Antibody Fv variants against a DUF1858 domain-containing protein

The target is a DUF1858 domain-containing protein from Aerococcaceae: MNNIIDLDQTVKDICTTYPEVKDILIELGFKPLANPLMFNALAGKTTLRNGARIARIPLQLIIQTLQWNGYEIKGADKND

The starting Fv, with heavy chain (HC) and light chain (LC) each numbered sequentially: VH: QITLKESGPTLVKPTQTLTLTCTFSGFSLSTVGIEVSWIRQPPGKALEWLASIFYNDTKFYNPSLKSRLTVTKDTSKNQVVLTMTNMDPVDTATYYCARIDKRIFDYWGQGTLVTVSS VL: DIQMTQSPSSLSTSVGDRVTITCRASQDIYDALAWYQQKPGKAPKLLIYDATSLQSGVASRFSGSGSGTDFTFTISSLQPEDVATYFCQQSDHFPRTFGQGTKLEIK

The predicted pose of the binder on its target:
Amino acid sequence: MNNIIDLDQTVKDICTTYPEVKDILIELGFKPLANPLMFNALAGKTTLRNGARIARIPLQLIIQTLQWNGYEIKGADKND
Amino acid sequence: QITLKESGPTLVKPTQTLTLTCTFSGFSLSTVGIEVSWIRQPPGKALEWLASIFYNDTKFYNPSLKSRLTVTKDTSKNQVVLTMTNMDPVDTATYYCARIDKRIFDYWGQGTLVTVSS
Amino acid sequence: DIQMTQSPSSLSTSVGDRVTITCRASQDIYDALAWYQQKPGKAPKLLIYDATSLQSGVASRFSGSGSGTDFTFTISSLQPEDVATYFCQQSDHFPRTFGQGTKLEIK
Repeated sequence: MNNIIDLDQTVKDICTTYPEVKDILIELGFKPLANPLMFNALAGKTTLRNGARIARIPLQLIIQTLQWNGYEIKGADKND
Repeated sequence: QITLKESGPTLVKPTQTLTLTCTFSGFSLSTVGIEVSWIRQPPGKALEWLASIFYNDTKFYNPSLKSRLTVTKDTSKNQVVLTMTNMDPVDTATYYCARIDKRIFDYWGQGTLVTVSS
Repeated sequence: DIQMTQSPSSLSTSVGDRVTITCRASQDIYDALAWYQQKPGKAPKLLIYDATSLQSGVASRFSGSGSGTDFTFTISSLQPEDVATYFCQQSDHFPRTFGQGTKLEIK
């Protein structure tokens, strides 16, 4: 079964389903996720797509990194 | 102070391969989020992005030139290298390397003019 | 690819005048737009990033506005040293793309 990440899911749902992704996102520059208080405040309110724009991290960088870690990415054919 | 400098040949014959080196100081390409890009500008024309390489070795290429471009890095030497194959007179341009921090091209090299002529 | 259409292509005006340059993206880029100044023989210099933010060390007479697809760059009072070509650039998508530039001159 493929491990699927939808870019329009919340960061909290993604990281709850796939715990290693939290560390991957921190290494990509999502530094607030390393703080438990900031994670709880932000991750449930922001999709991965929107979070990338807020953090000013290229979405295509995130997509390629997650694909390299064995994830199938849904929503990548949208305007991104 | 952050600086970048392009080096390589200034004259290349058609069909030859161009190799340019960007040597930088004042930052590390191992820093999370840092990207180095190559951009060119034909005389009197718009800037054209060529390639980017990220701190984690992820690479992106301009689709119109993808088969001709290779970008690599040597983090220990603070260098990024661009290779462009099958040069043509239309590739005559000033070639820049630039640092990008979170989508912002905040520091540019001075550029190097590469002329492609027989 | 996101096309950046810049207007006007050239502009000649007087010291002290207000200058306005526009940039249109072919699709929504949110605020991922920068403005650069380029003088002949020199590398571009970043003036405005994230559509509206003034880069450190840049004079306050420069400003940017807009979001989505329509962006505006303004010089509130043109100075002699502002003679240059100005470019917009989007960074929401790869490939990174630039406007064709606006050549600004003083009468």

None of these binders has been made or assayed, so every structure and binding effect is a prediction.

Trial 1. What happens when HC F54Y + HC F60W enlarges two aromatic side chains in CDR-H2? Result: a large predicted loss, and the start remains the working design. HC F54 originally rests on target P58 and L61, and HC F60 on target Q60, L61 and Q64. The variant cannot be placed reliably. This patch may have little room for extra bulk or polarity, though either mutation could be responsible.

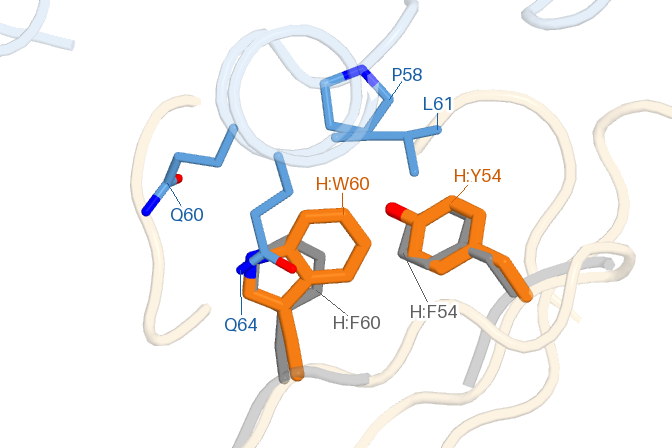
HC F54Y + HC F60W overlaid on the earlier pose near target P58, Q60, L61 and Q64, with old side chains gray, new ones orange and target residues blue. Here and below, any dashes link polar atoms that lie close in one sampled model; the text counts only contacts that most of the models share.

Trial 2. How does HC R103P + LC F94K fare, changing both CDR3 loops? Result: computed binding goes down sharply, and neither mutation is kept. HC R103 lies against target R56 despite their like charges, while LC F94 covers target P58 and Q60 and hydrogen-bonds to Q60 through its backbone. No dependable pose emerges. Proline may distort its loop, and lysine is probably a poor substitute for a packing ring.

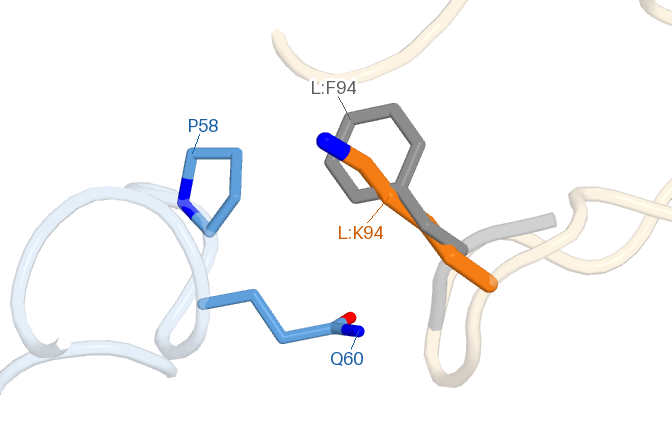
LC F94K overlaid on the earlier pose, beside target P58 and Q60.

Trial 3. What if HC F54S + LC Y30E puts serine in CDR-H2 and glutamate in CDR-L1? Result: the variant is a far poorer predicted binder and is set aside. Serine cannot match the surface HC F54 offers target P58 and L61. Glutamate could in principle attract target R53, but it replaces a tyrosine that both packs and hydrogen-bonds there. The new arrangement is too uncertain to interpret.

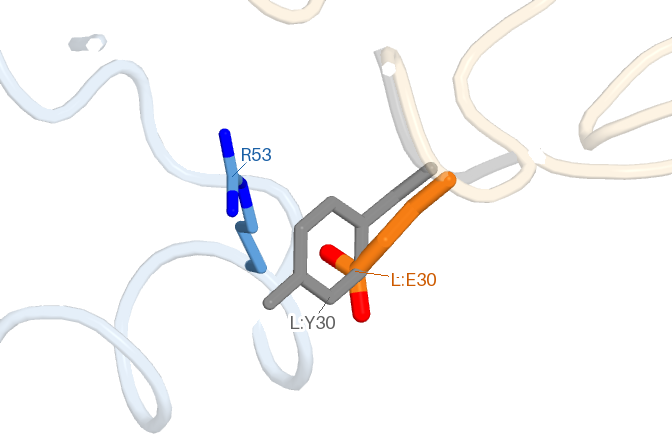
LC Y30E overlaid on the earlier pose, beside target R53.

Trial 4. How do neighbouring CDR-L3 positions respond to LC H93T + LC F94K? Result: the modelled interface deteriorates greatly, so the working design stands. LC H93 originally touches target D80 and hydrogen-bonds to its backbone, but the variant's contacts are unresolved. LC F94K now features in two large losses, which casts suspicion on it without isolating it.

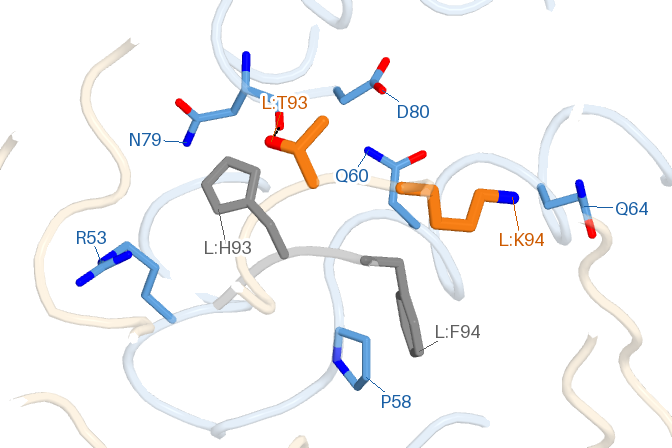
LC H93T + LC F94K with target P58, Q60, N79 and D80.

Trial 5. What comes of LC S53T + LC F94Y, adding a methyl in CDR-L2 and a hydroxyl in CDR-L3? Result: computed binding is about unchanged, and the pair is not adopted. LC position 53 has no consistent contact either way. LC Y94 preserves the packing on target P58 and Q60 and the backbone hydrogen bond, suggesting that either ring serves. Elsewhere, HC T58 gains contact with target W68, while LC Y30 loses its hydrogen bond to target R53.

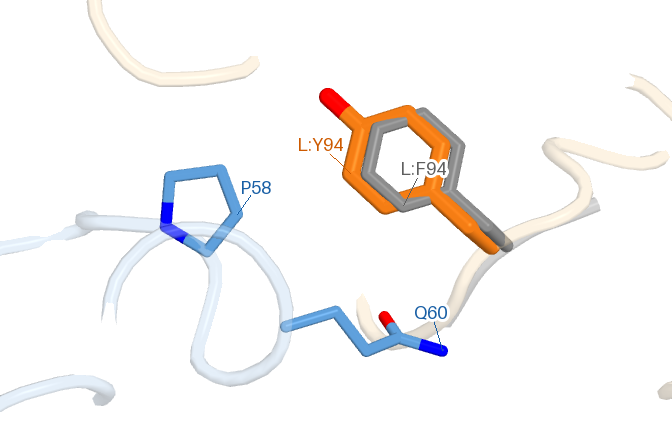
LC F94Y beside target P58 and Q60.

Trial 6. What does HC N56Y + LC D50E do to the CDR2 loops' fit? Result: a predicted loss, leaving the working design as it is. HC N56 only grazes target L28, L61 and T65, whereas LC D50 packs against target R56 and forms a salt bridge with it. Glutamate keeps the charge but may misplace it, and tyrosine may crowd its neighbours. Without a trustworthy pose, both remain guesses.

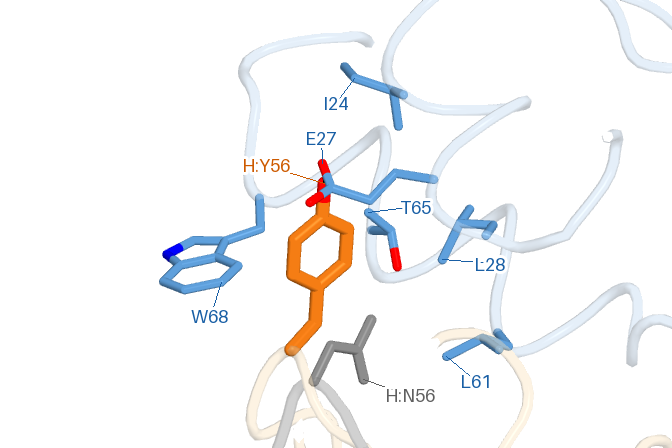
HC N56Y near target E27, L28, L61 and T65.

Trial 7. What follows when HC Y55I + LC D31Y removes a tyrosine from CDR-H2 and adds one to CDR-L1? Result: computed binding falls steeply, and both mutations are dropped. HC Y55 hydrogen-bonds to the backbone of target E27, and LC D31 forms a salt bridge with target R56. The variant's placement is uncertain, but neither replacement has the chemistry to reproduce its predecessor's bond.

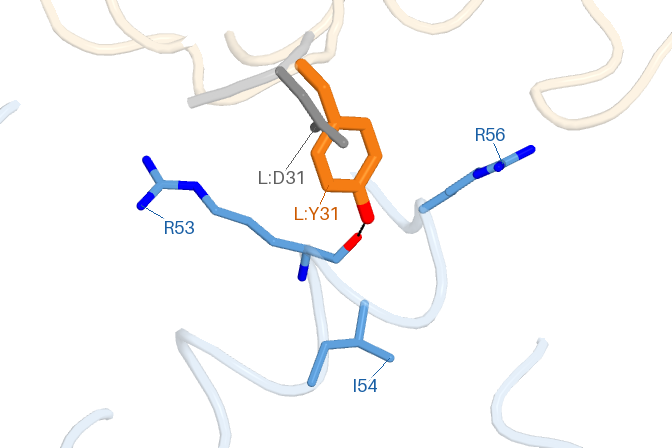
LC D31Y near target R53, I54 and R56.

Trial 8. How about LC Q27Y + LC F94T, in CDR-L1 and CDR-L3? Result: a large predicted loss, with nothing carried forward. The pair replaces a glutamine hydrogen-bonded to target N79 and the ring lying on target P58 and Q60, and gives no credible pose. Every nonaromatic replacement at LC 94 accompanies a loss while tyrosine is tolerated, so the ring probably matters, although each comes with a second mutation.

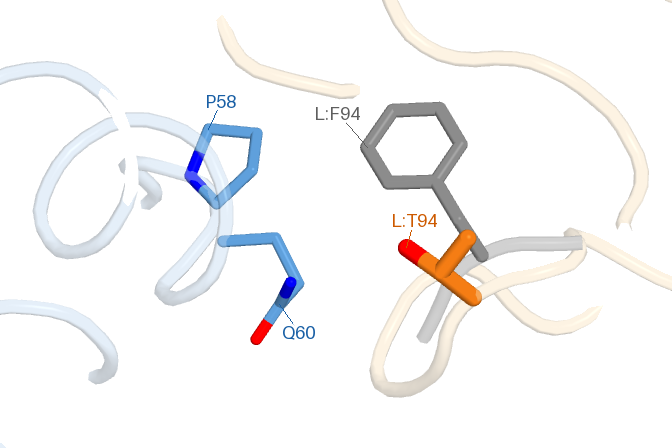
LC F94T beside target P58 and Q60.

Trial 9. What is the effect of HC N56W + LC D31E, with larger side chains in CDR-H2 and CDR-L1? Result: the modelled interface deteriorates severely, and the start is retained. Tryptophan may be too large where HC N56 skims target L28, L61 and T65, or the longer acid may upset the salt bridge to target R56. No reliable structure distinguishes these possibilities.

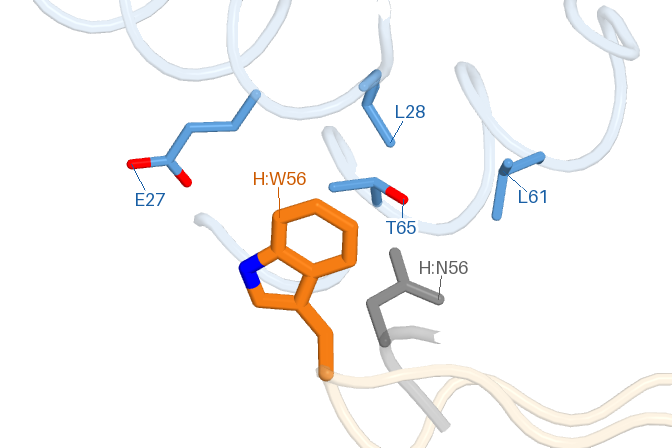
HC N56W near target E27, L28, L61 and T65.

Trial 10. What does HC Y55W do alone, exchanging aromatics in CDR-H2? Result: a predicted gain, and this becomes the working design. The tyrosine's hydrogen bond to the backbone of target E27 gives way to tryptophan packing against target L28 and L61, both in helices. Covering these leucines with a broad ring appears to be worth more than the polar contact it replaces.

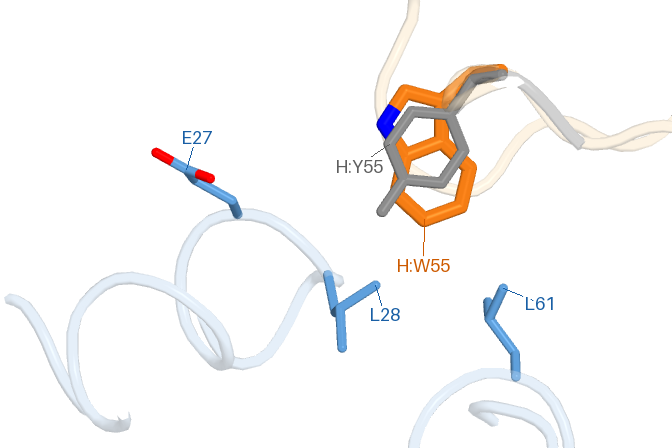
HC Y55W with target E27, L28 and L61.

Trial 11. Where does HC R103Y + LC Y30G lead, with tyrosine in CDR-H3 and glycine in CDR-L1? Result: computed binding goes up, and both mutations join the working design. HC Y103 removes a positive charge beside target R56 and extends the packing to target I57 and P58. LC G30 scarcely reaches target R53, but LC D28 now engages that arginine through a salt bridge and a backbone hydrogen bond. Relieved repulsion and easier access for the aspartate are both plausible, and their shares cannot be separated.

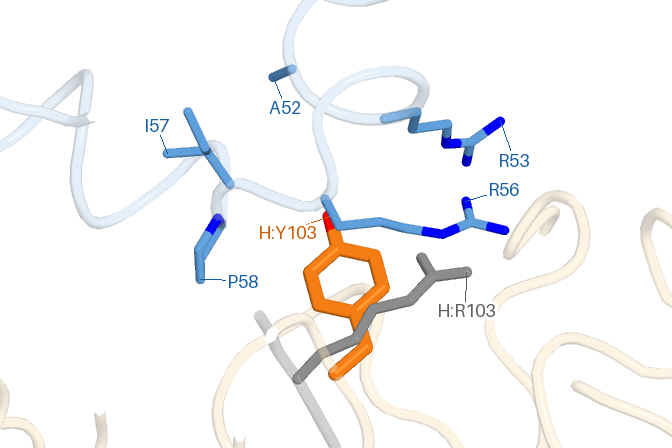
HC R103Y near target R56, I57 and P58.

Trial 12. What if HC K59R + LC G30R places arginines in CDR-H2 and CDR-L1? Result: this is a much poorer predicted binder, and it is discarded. HC position 59 merely brushes target Q64 with either residue. LC R30 presses its positive charge close to target R53, and both bonds from LC D28 to that arginine vanish. The contacts therefore point to the LC mutation as the likelier cause.

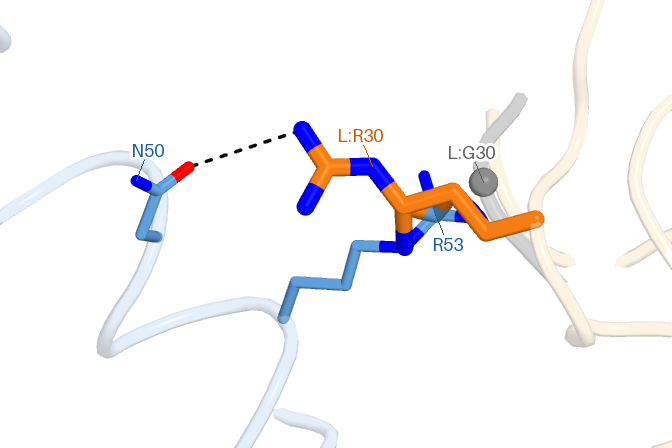
LC G30R near target N50 and R53.

Trial 13. How does HC Y103M + LC A32I fare, with aliphatic side chains in CDR-H3 and CDR-L1? Result: the modelled interface improves, and the pair is carried forward. Flexible HC M103 maintains the tyrosine's contacts with target R56, I57 and P58. LC I32 reaches target R56, where alanine makes no lasting contact. Arginine has a hydrocarbon stem as well as a charge, so added nonpolar packing may help, though neither mutation is tested alone.

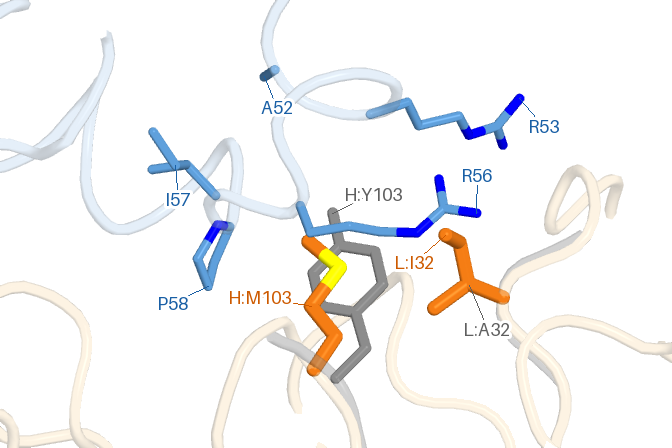
HC Y103M + LC A32I with target R53, R56, I57 and P58.

Trial 14. What does a larger ring in CDR-L3, LC H93Y, bring? Result: no appreciable predicted change, so histidine stays. In the current working design, LC H93 no longer holds target D80 and only skims target Q60. Tyrosine makes glancing contact with target R53 and Q60, apparently too little to matter.

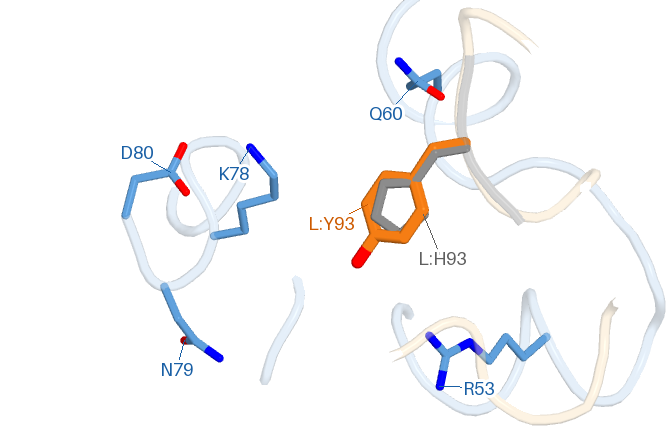
LC H93Y near target R53, Q60 and D80.

Trial 15. What happens with HC W55H + HC K102R, in CDR-H2 and CDR-H3? Result: computed binding goes down, and the working design is unchanged. HC H55 recovers the hydrogen bond to the backbone of target E27 but gives up the packing on target L28 and L61. HC position 102 leans on target R56 with either side chain. Read alongside trial 10, this suggests that uncovering the leucines is the main cost.

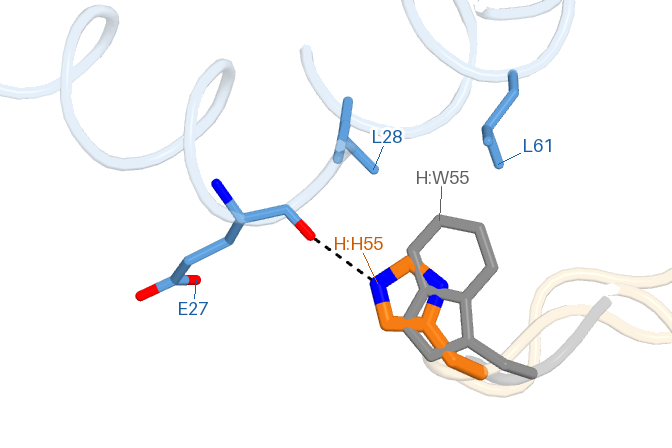
HC W55H with target E27, L28 and L61.

Trial 16. What about HC T58I + LC H93D, a nonpolar residue in CDR-H2 and an acid in CDR-L3? Result: predicted binding holds roughly level, and neither is taken up. HC I58 keeps the contact with target L61 and adds target W68. LC D93, like histidine, only grazes target Q60, while LC F94 loses its backbone hydrogen bond to that residue. These changes may offset each other.

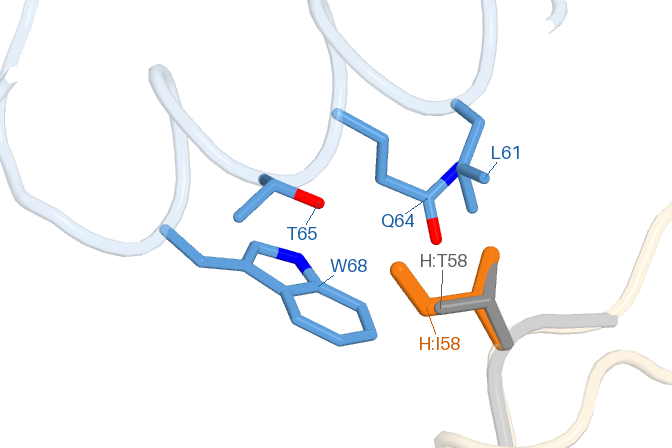
HC T58I near target L61, Q64, T65 and W68.

Trial 17. How do opposite charges in CDR-L1 and CDR-L3, LC I32E + LC H93K, play out? Result: a large predicted loss, and the pair is rejected. LC K93 gains packing and a salt bridge with target D80, plus a hydrogen bond to the backbone of target N79. However, LC E32 loses the isoleucine's contact with target R56, HC M103 leaves target I57, and LC D28 loses both bonds to target R53. New bonds at the target's tail seem unable to repay losses around its arginines.

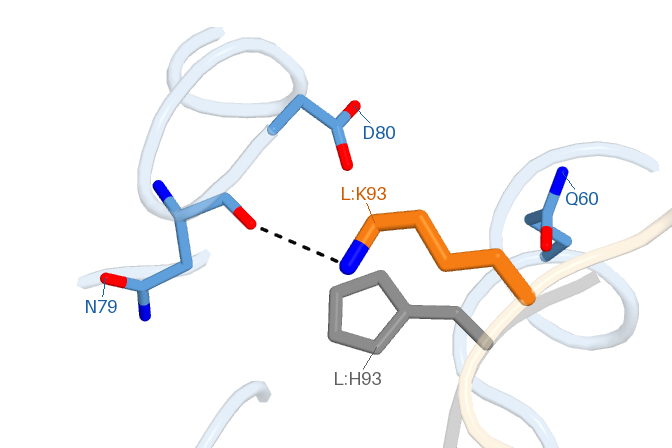
LC H93K with target Q60, N79 and D80.

The best design overall comes from trial 13. It differs from the start by HC Y55W + HC R103M + LC Y30G + LC A32I and is a far better predicted binder, with a confidently modelled interface.

Its sequence is: VH: QITLKESGPTLVKPTQTLTLTCTFSGFSLSTVGIEVSWIRQPPGKALEWLASIFWNDTKFYNPSLKSRLTVTKDTSKNQVVLTMTNMDPVDTATYYCARIDKMIFDYWGQGTLVTVSS VL: DIQMTQSPSSLSTSVGDRVTITCRASQDIGDILAWYQQKPGKAPKLLIYDATSLQSGVASRFSGSGSGTDFTFTISSLQPEDVATYFCQQSDHFPRTFGQGTKLEIK

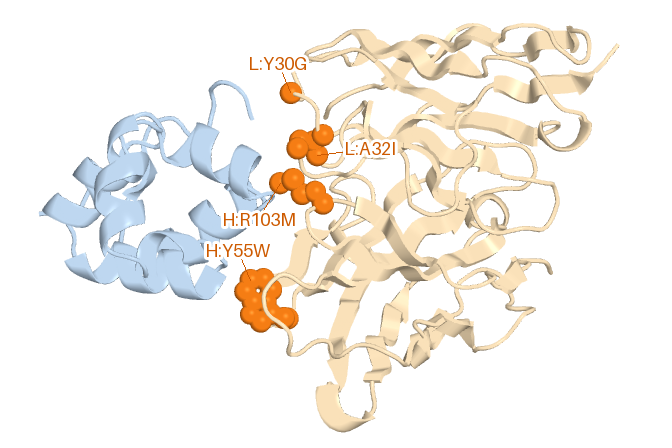
The whole final complex, with the target pale blue, the binder pale orange and side chains that differ from the start as orange spheres.

What, then, does this target want from a binder? The predictions favor aromatic cover over target L28, P58, Q60 and L61. Phenylalanines at HC 54 and HC 60, tryptophan at HC 55, and phenylalanine or tyrosine at LC 94 supply it, with HC T58 also resting on target L61.

Around the target's arginines, they favor well-placed acids together with nonpolar packing. LC D28 and LC D92 pair with target R53, with glycine at LC 30 perhaps leaving room. LC D31 and LC D50 pair with target R56, while LC I32, HC M103 and HC K102 pack against it.

The predictions argue against arginine at LC 30 or HC 103 and against removing the ring at HC 54 or LC 94. They also discourage bulky aromatics at HC 56, longer acids at LC 31 or LC 50, and an acid at LC 32. Each of these cautions rests on paired mutations, so it is less certain than the preference for tryptophan at HC 55.